# Mutating a nanobody against an Arcobacter arenosus thioredoxin-like protein

The target is a thioredoxin-like fold domain-containing protein from Arcobacter arenosus.

Target sequence: MGKIVFLIFMLSSFLISSEIKELKTFDDIKEDKKNFLMFSTDYCPWCAKQKRVLEEIDIIRDDLYMFYVNDSSDIFKKLLKKYSFSIKYFPTSYVIEKSDGELIILYEFQGYQKKENILKVLNDEDSF

Starting nanobody, numbered sequentially along the chain: QVQLQESGGGLVQAGGSLRLSCAASGRTDGIDAMGWFRQAPGKEREFVTAINWSSGSTNYADSVKGRFTISRDNAKNTAYLQMNSLKPEDTAVYYCAGIEFREEPPPWMRYYWGQGTQVTVSS

In silico complex, binder last:
């Protein structure tokens, strides 16, 4: 029943202007702060909704760089070849650290996450 | 590991009809809906239609309503797209999509894409 409504939401989605940038290269991932990567796919309403949540979080804190990584991109393929990202469904997000040119996966969020849950994880010293 | 194979594309004159098929194989028990998207040269891929696999409920893009009909045969794991009253602007590569999704928190989705089949409508 609600699954048809879900598909209708895809049709009503328009191009959403966003300040969260697409990850283009490995060098975009910086070492001076943690990085938040949202792995996404095209035509994904939950990815669009997640992106808006991340934009809200980015406004209220400056301790992370935030990116989305589209599954059609070269950088998506390169990351999955080298690192242990387990991307089966979208969105899937990670908090990562880059140290000495290598990535460390610190936390995994499966599926769309409400702002409150992301902030709870980011604020909790035991998460990392 | 769902595999989708489209068939039925080709060249047709404006006003004509085509019927596309999409056969799903492999692990298909996770597919909640099947649908069609299309991509014309120089344009972004756009939604055409979808059918909920269990209920048979359908949805259509405004540009194809009344001309296109999606149906399914659950026993054959196959979706069909009947395209009538074709126009030159319907020219595109048509992609079948299997759609897996979860609505309960945390919600997510996944597409399984076919390879695409060319539809060309001449004026």
């Amino acid at each position: 029943m609600g699954k048809i409504v879900f598909l209708i939401f895809m049709l009503s989605s328009f191009l959403i202007s966003s300040e969260i940038k697409e990850l283009k290269t490995f060098d975009d991932i910086k070492e001076d702060k943690k990085n938040f990567l949202m792995f996404s796919t095209d035509y994904c309403p939950w990815c669009a909704k997640q992106k808006r949540v991340l934009e809200e979080i980015d406004i209220i804190r400056d301790d992370l760089y935030m990116f989305y990584v589209n599954d059609s991109s070269d950088i998506f393929k390169k990351l999955l070849k080298k690192y242990s990202f387990s991307i089966k469904y979208f969105p899937t997000s990670y908090v990562i650290e880059k140290s000495d040119g290598e990535l460390i996966i610190l936390y995994e969020f499966q599926g769309y996450q409400k702002k409150e849950n992301i902030l709870k994880v980011l604020n909790d010293e035991d998460s990392f | 590991q769902v595999q989708l194979q489209e068939s039925g594309g080709g060249l047709v004159q404006a006003g004509g009809s085509l019927r596309l098929s999409c056969a799903a194989s492999g692990r298909t028990d996770g597919i909640d809906a099947m649908g069609w998207f299309r991509q014309a040269p120089g344009k972004e891929r756009e939604f055409v239609t979808a059918i909920n696999w269990s209920s048979g409920s359908t949805n259509y893009a405004d540009s194809v309503k009344g001309r296109f009909t999606i149906s399914r045969d659950n026993a054959k794991n196959t979706a069909y797209l009947q395209m009538n009253s074709l126009k030159p602007e319907d020219t595109a590569v048509y992609y079948c999509a299997g759609i897996e999704f979860r609505e309960e928190p945390p919600p997510w989705m996944r597409y399984y894409w076919g390879q695409g089949t060319q539809v060309t409508v001449s004026s």

All structures and effects on binding here are computed rather than measured, and reflect how a structure prediction model judges the interface.

## T58V + E103H + P107W + R110M

The predicted outcome of T58V + E103H + P107W + R110M is a large loss of binding. The model cannot place this design reliably, so its new contacts are unknown.

In the parent sequence, the binder's CDR3 residue P107 rests against target W46 and Y112 and shares a backbone hydrogen bond with the latter. Binder R110 lies against target Y89 and hydrogen bonds to the backbone of K88, a bond that methionine's side chain cannot supply. That may contribute, while binder T58 and E103 have little contact to lose. The starting sequence remains the parent.

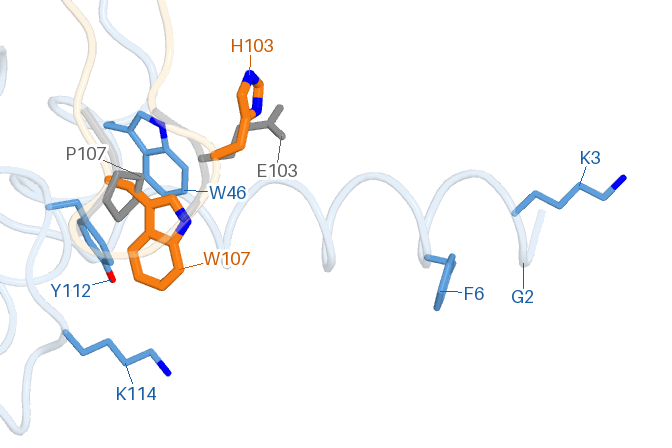
P107W and E103H with target residues including G2, W46, Y112 and K114, with old side chains in gray, new ones in orange and the target's residues in blue. In every panel, a dashed line is a polar contact in that particular model; the description keeps to bonds found in a majority of the models.

## D32E + E100V + P107W

With D32E + E100V + P107W, the predicted association with the target deteriorates sharply. Again, no dependable binding arrangement emerges.

Binder D32, in CDR1, has no lasting contact, but E100 in CDR3 leans on target Y89, which a shorter valine might not reach. P107W is common to both designs so far, though its companions could be responsible each time. None of these mutations is kept.

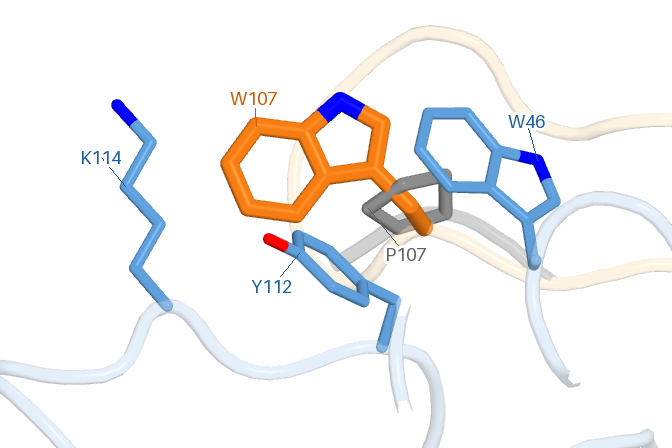
P107W alongside target W46, Y112 and K114.

## E104D + P107W + Y111K

After E104D + P107W + Y111K, the binder is predicted to bind tighter. Binder W107 keeps proline's contacts and extends to target K114, so tryptophan can fit here after all. Binder Y111 used to lie against target Y43 and bond to its backbone. The flexible, amine-tipped K111 instead hydrogen bonds to target T41 and the backbone of D42. Binder position 104 has no lasting contact with the target.

The nanobody also shifts, bringing its F47, A50 and I99 against target Y43, while its R45 leaves that ring and its P106 and W108 draw back from target G111. Replacing the bulky tyrosine may allow this new seating, though no mutation is tested alone. This design becomes the parent sequence.

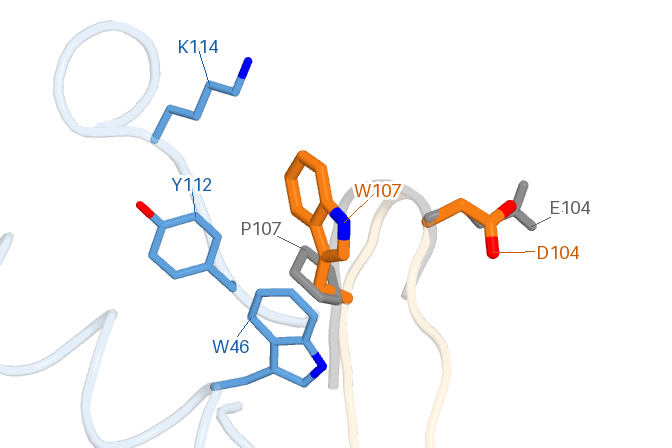
P107W and E104D with target W46, Y112 and K114.

## S55A + F101Y + R102V

Benchmarked against the parent sequence, S55A + F101Y + R102V ranks far lower for predicted binding. Binder position 55, in CDR2, has no lasting contact before or after. In CDR3, Y101 gains a contact with target P45, and V102 preserves arginine's backbone hydrogen bond to target W46. These contacts do not explain the drop, and the parent stands.

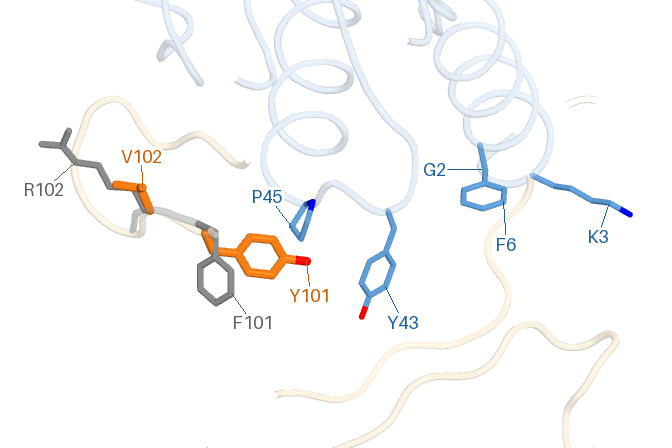
F101Y and R102V with target G2, K3, F6, Y43 and P45.

## I99H + F101M + P106L + W107Y

The computed result of I99H + F101M + P106L + W107Y is much weaker binding. Binder H99 stays against target Y43 and adds a bond to its backbone, and binder M101 reaches target P45 and W46. However, binder Y107 falls short of target K114, and L106, like the proline before it, only grazes the target.

Elsewhere, binder M109 loses its packing with target F90, and binder K111 loses its bond to target D42. Removing a rigid proline may help unsettle CDR3, at a cost the new contacts cannot cover. The mutations are dropped.

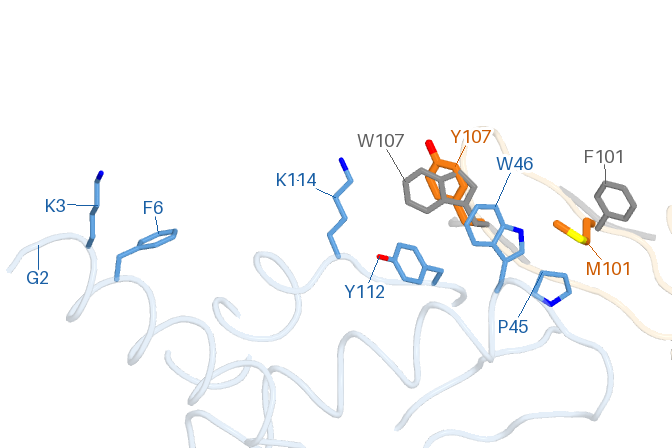
W107Y and F101M with target residues including P45, W46, Y112 and K114.

## N59S + F101I + W107R

With N59S + F101I + W107R, the predicted association improves. In CDR2, S59 settles against target Y43, which asparagine only brushed. Binder I101 makes slight contact with target W46, and the binder's framework residue E44 picks up target S73.

Binder R107 gives up the packing with target K114 but retains W46, Y112 and the backbone hydrogen bond. Arginine's long stem and flat tip can lie along aromatic rings, which may be why it can stand in for tryptophan. All three mutations enter the parent sequence.

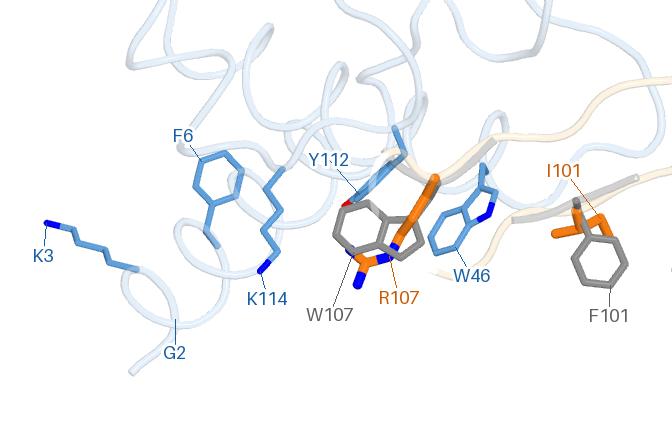
W107R and F101I with target residues including W46, Y112 and K114.

## R102K + R110S + K111N

After R102K + R110S + K111N, the binder is expected to bind far more loosely, and its position on the target is uncertain.

In the parent, binder R102 bonds through its backbone to target W46, and binder R110 only skims target K88 and Y89. Binder K111 reaches target T41 and D42, a distance asparagine may be too short to span. All three side chains shrink together, so the cause stays open. The parent is unchanged.

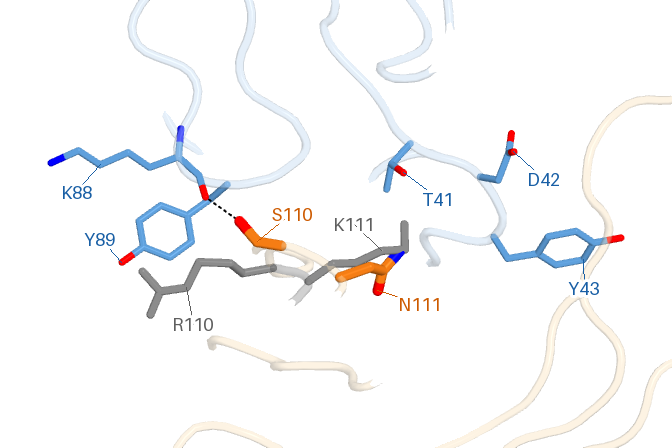
K111N and R110S with target T41, D42, Y43, K88 and Y89.

## I101V + R107W + M109W

Against the parent sequence, I101V + R107W + M109W places far lower for predicted binding. Binder V101 brushes target W46 as isoleucine did, and W107 recovers the contacts it had in an earlier parent.

That makes M109W the main suspect. Methionine nestles among target T41, C44 and F90, whereas tryptophan meets Y43, C44 and P45, although the backbone bond to F90 survives. The nanobody shifts, and its E44 leaves target S72 and S73. A broad, rigid ring may not fit where a flexible chain does. Nothing carries forward.

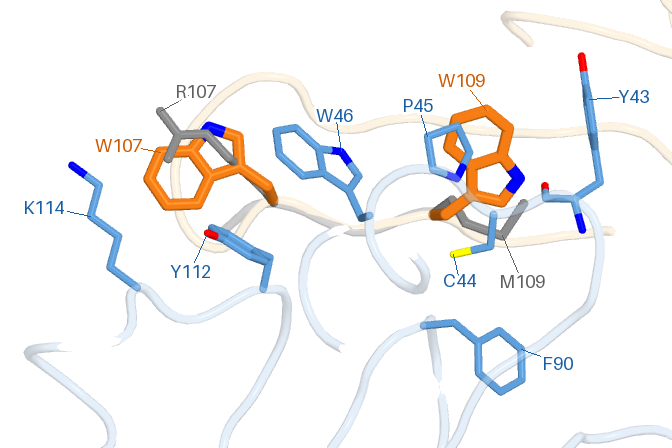
M109W and R107W with target residues including Y43, C44, P45, W46, F90 and Y112.

## I101L + W108F + R110E

I101L + W108F + R110E produces a steep fall in predicted binding. The contacts offer no clear reason: binder L101 reaches target P45, F108 keeps tryptophan's contact with target Y89, and E110 sits against that same ring. An acid near target K88 might look attractive, but no salt bridge appears. The parent stays.

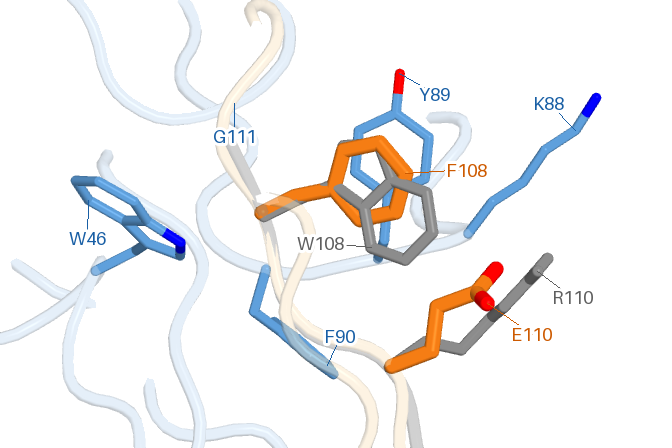
W108F and R110E with target W46, K88, Y89, F90 and G111.

## R102Y + E103I + M109N + K111Y

With R102Y + E103I + M109N + K111Y, the modelled association weakens greatly, and no trustworthy complex is found.

Binder R102 and E103 both sit by target W46 in the parent. M109N puts a short polar group where methionine fills the space by target C44 and F90, and K111Y removes the amine that bonds to target T41 and D42. Either could plausibly undermine the fit, and the set is discarded.

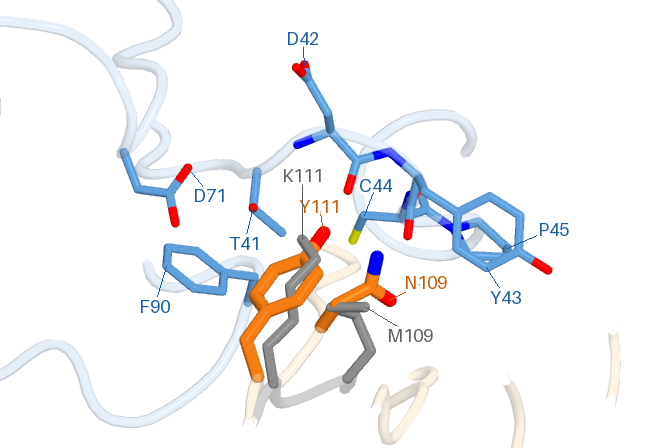
M109N and K111Y overlaid on the parent's pose, with target residues including T41, D42, Y43, C44 and F90.

## A33V + N52W + R107I

After A33V + N52W + R107I, the binder is expected to hold on much less tightly. The model is unsure where it sits.

Binder A33 in CDR1 and N52 in CDR2 lie at the edge of target Y43, so enlarging both could crowd it. At binder position 107, branched isoleucine may also cover target W46 and Y112 less well than arginine. Neither idea is tested separately, and the parent remains.

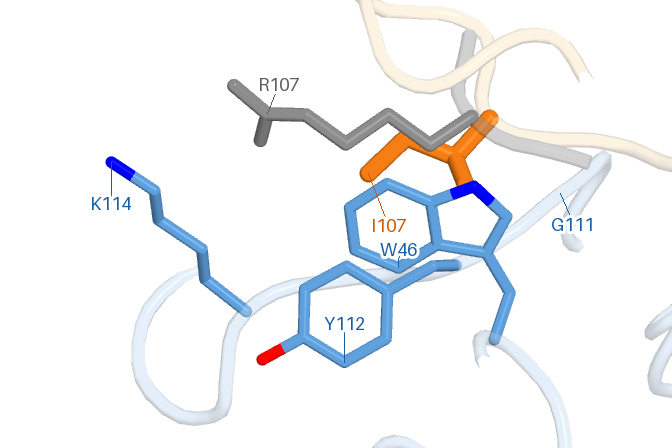
R107I overlaid on the parent's pose, with target W46, G111, Y112 and K114.

## N52Y + I99V + R107F + K111L

Compared with the parent sequence, N52Y + I99V + R107F + K111L ranks much lower for predicted binding, again without a reliable placement.

Two changes border target Y43, with binder position 52 growing and position 99 shrinking. Binder F107 offers a ring to target W46 and Y112, but leucine at binder position 111 cannot make lysine's side-chain hydrogen bonds, a plausible cost. These mutations are left behind.

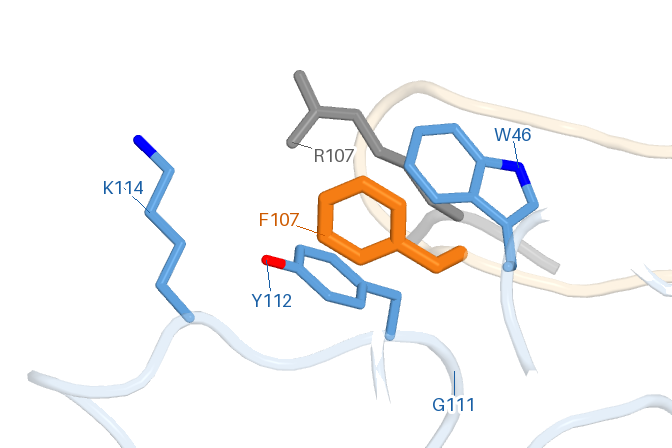
R107F overlaid on the parent's pose, with target W46, G111, Y112 and K114.

## N52E + W53L + S54R + W108V

The predicted outcome of N52E + W53L + S54R + W108V is a gain in binding. The CDR2 changes do little directly: E52 still just grazes target Y43, and L53 and R54 make no lasting contact.

In CDR3, V108 holds on to target Y89, so that contact does not need a large ring. Binder I101 now meets target P45, while binder R107 and R110 come near the like charges of target K114 and K88. The smaller valine may let the loop settle differently, but the contacts do not pin down the gain. This becomes the parent sequence.

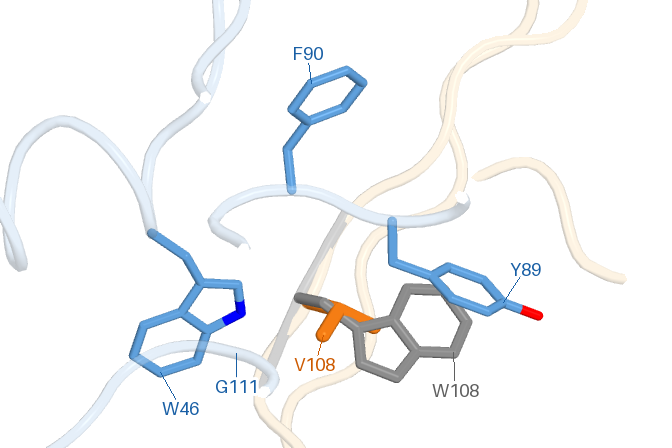
W108V with target W46, Y89, F90 and G111.

## A50M + S59I + I101F + R102W

With A50M + S59I + I101F + R102W, the predicted association suffers badly. The larger side chains all find partners: binder M50 and I59 meet target Y43, and binder F101 meets target P45 and W46.

Binder W102 keeps the backbone bond to target W46 and still lies against Y89, but loses the hydrogen bond that arginine makes to Y89 in this parent. Binder M109 also loses its packing with target F90. The added bulk may disturb the fit, despite a new salt bridge from binder R45 to target D71. The parent is retained.

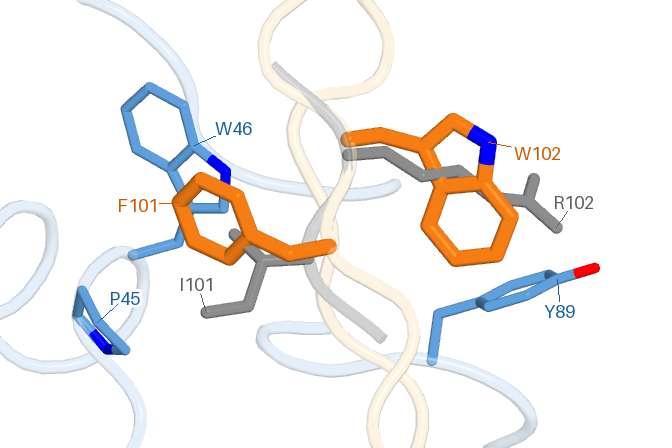
R102W and I101F with target P45, W46 and Y89.

## R107P + V108W + M109N

After R107P + V108W + M109N, the binder is predicted to bind more loosely. Binder P107 and W108 restore the starting residues and keep the contacts with target W46, Y112 and Y89.

Binder N109 retains the backbone bond to target F90 and adds a bond to the backbone of W46, but gives up methionine's packing with T41 and F90. Binder I101 also leaves target P45. A polar bond may be a poor exchange for that packing, though the reversions could contribute. The mutations are not kept.

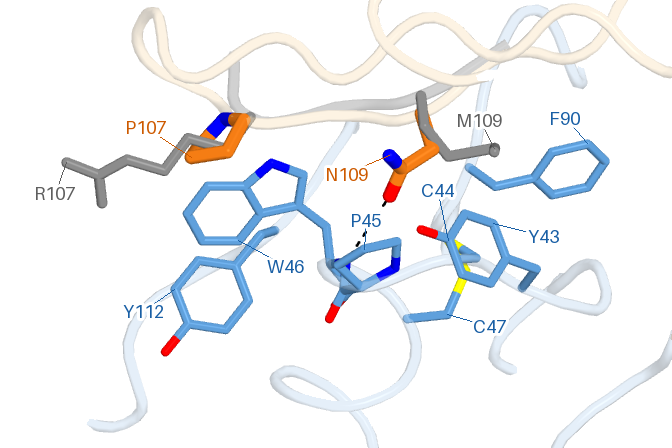
M109N and R107P with target residues including C44, P45, W46, F90 and Y112.

## What this target wants from a binder

The best design carries N52E + W53L + S54R + N59S + F101I + E104D + P107R + W108V + Y111K. Its predicted binding is far better than the start's, and its interface is modelled with confidence.

Final sequence: QVQLQESGGGLVQAGGSLRLSCAASGRTDGIDAMGWFRQAPGKEREFVTAIELRSGSTSYADSVKGRFTISRDNAKNTAYLQMNSLKPEDTAVYYCAGIEIREDPPRVMRKYWGQGTQVTVSS

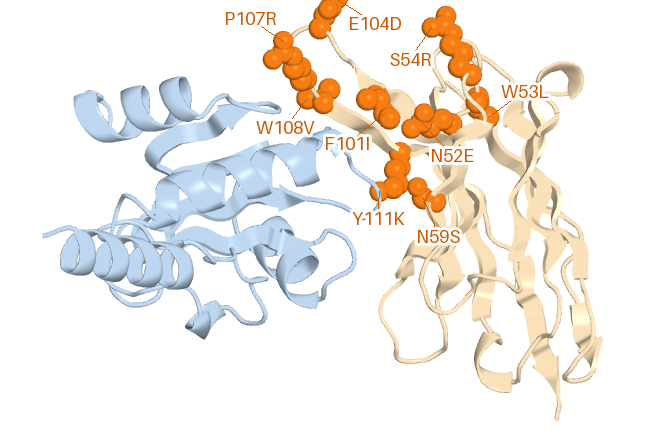
The final complex, with the target in pale blue, the binder in pale orange and side chains that differ from the start as orange spheres.

The predictions favor a CDR3 whose backbone bonds to the target, from binder positions 102, 107 and 109 to target W46, Y112 and F90 respectively. Those bonds persist in lower-ranked designs too, so side chains appear to matter as well. Mutations always come in groups here, which makes each preference an inference.

On the binder, the predictions favor flexible, hydrophobic methionine at 109 against target T41, C44 and F90, and a long hydrogen bond donor, lysine, at 111 for target T41 and D42. Position 107 accommodates several shapes against target W46 and Y112, with arginine in the best design. Target Y89 is served by arginines at binder positions 102 and 110 and a compact valine at 108, and target P45 by isoleucine at 101. Binder F47, A50 and I99 give target Y43 a nonpolar surround, while binder E44 rests on target S72 and S73.

The predictions disfavor designs that replace binder M109, K111, R102 or R110, or add bulk around target Y43. Extra contacts alone are a poor guide, especially when they come at the cost of binder M109's packing against target F90.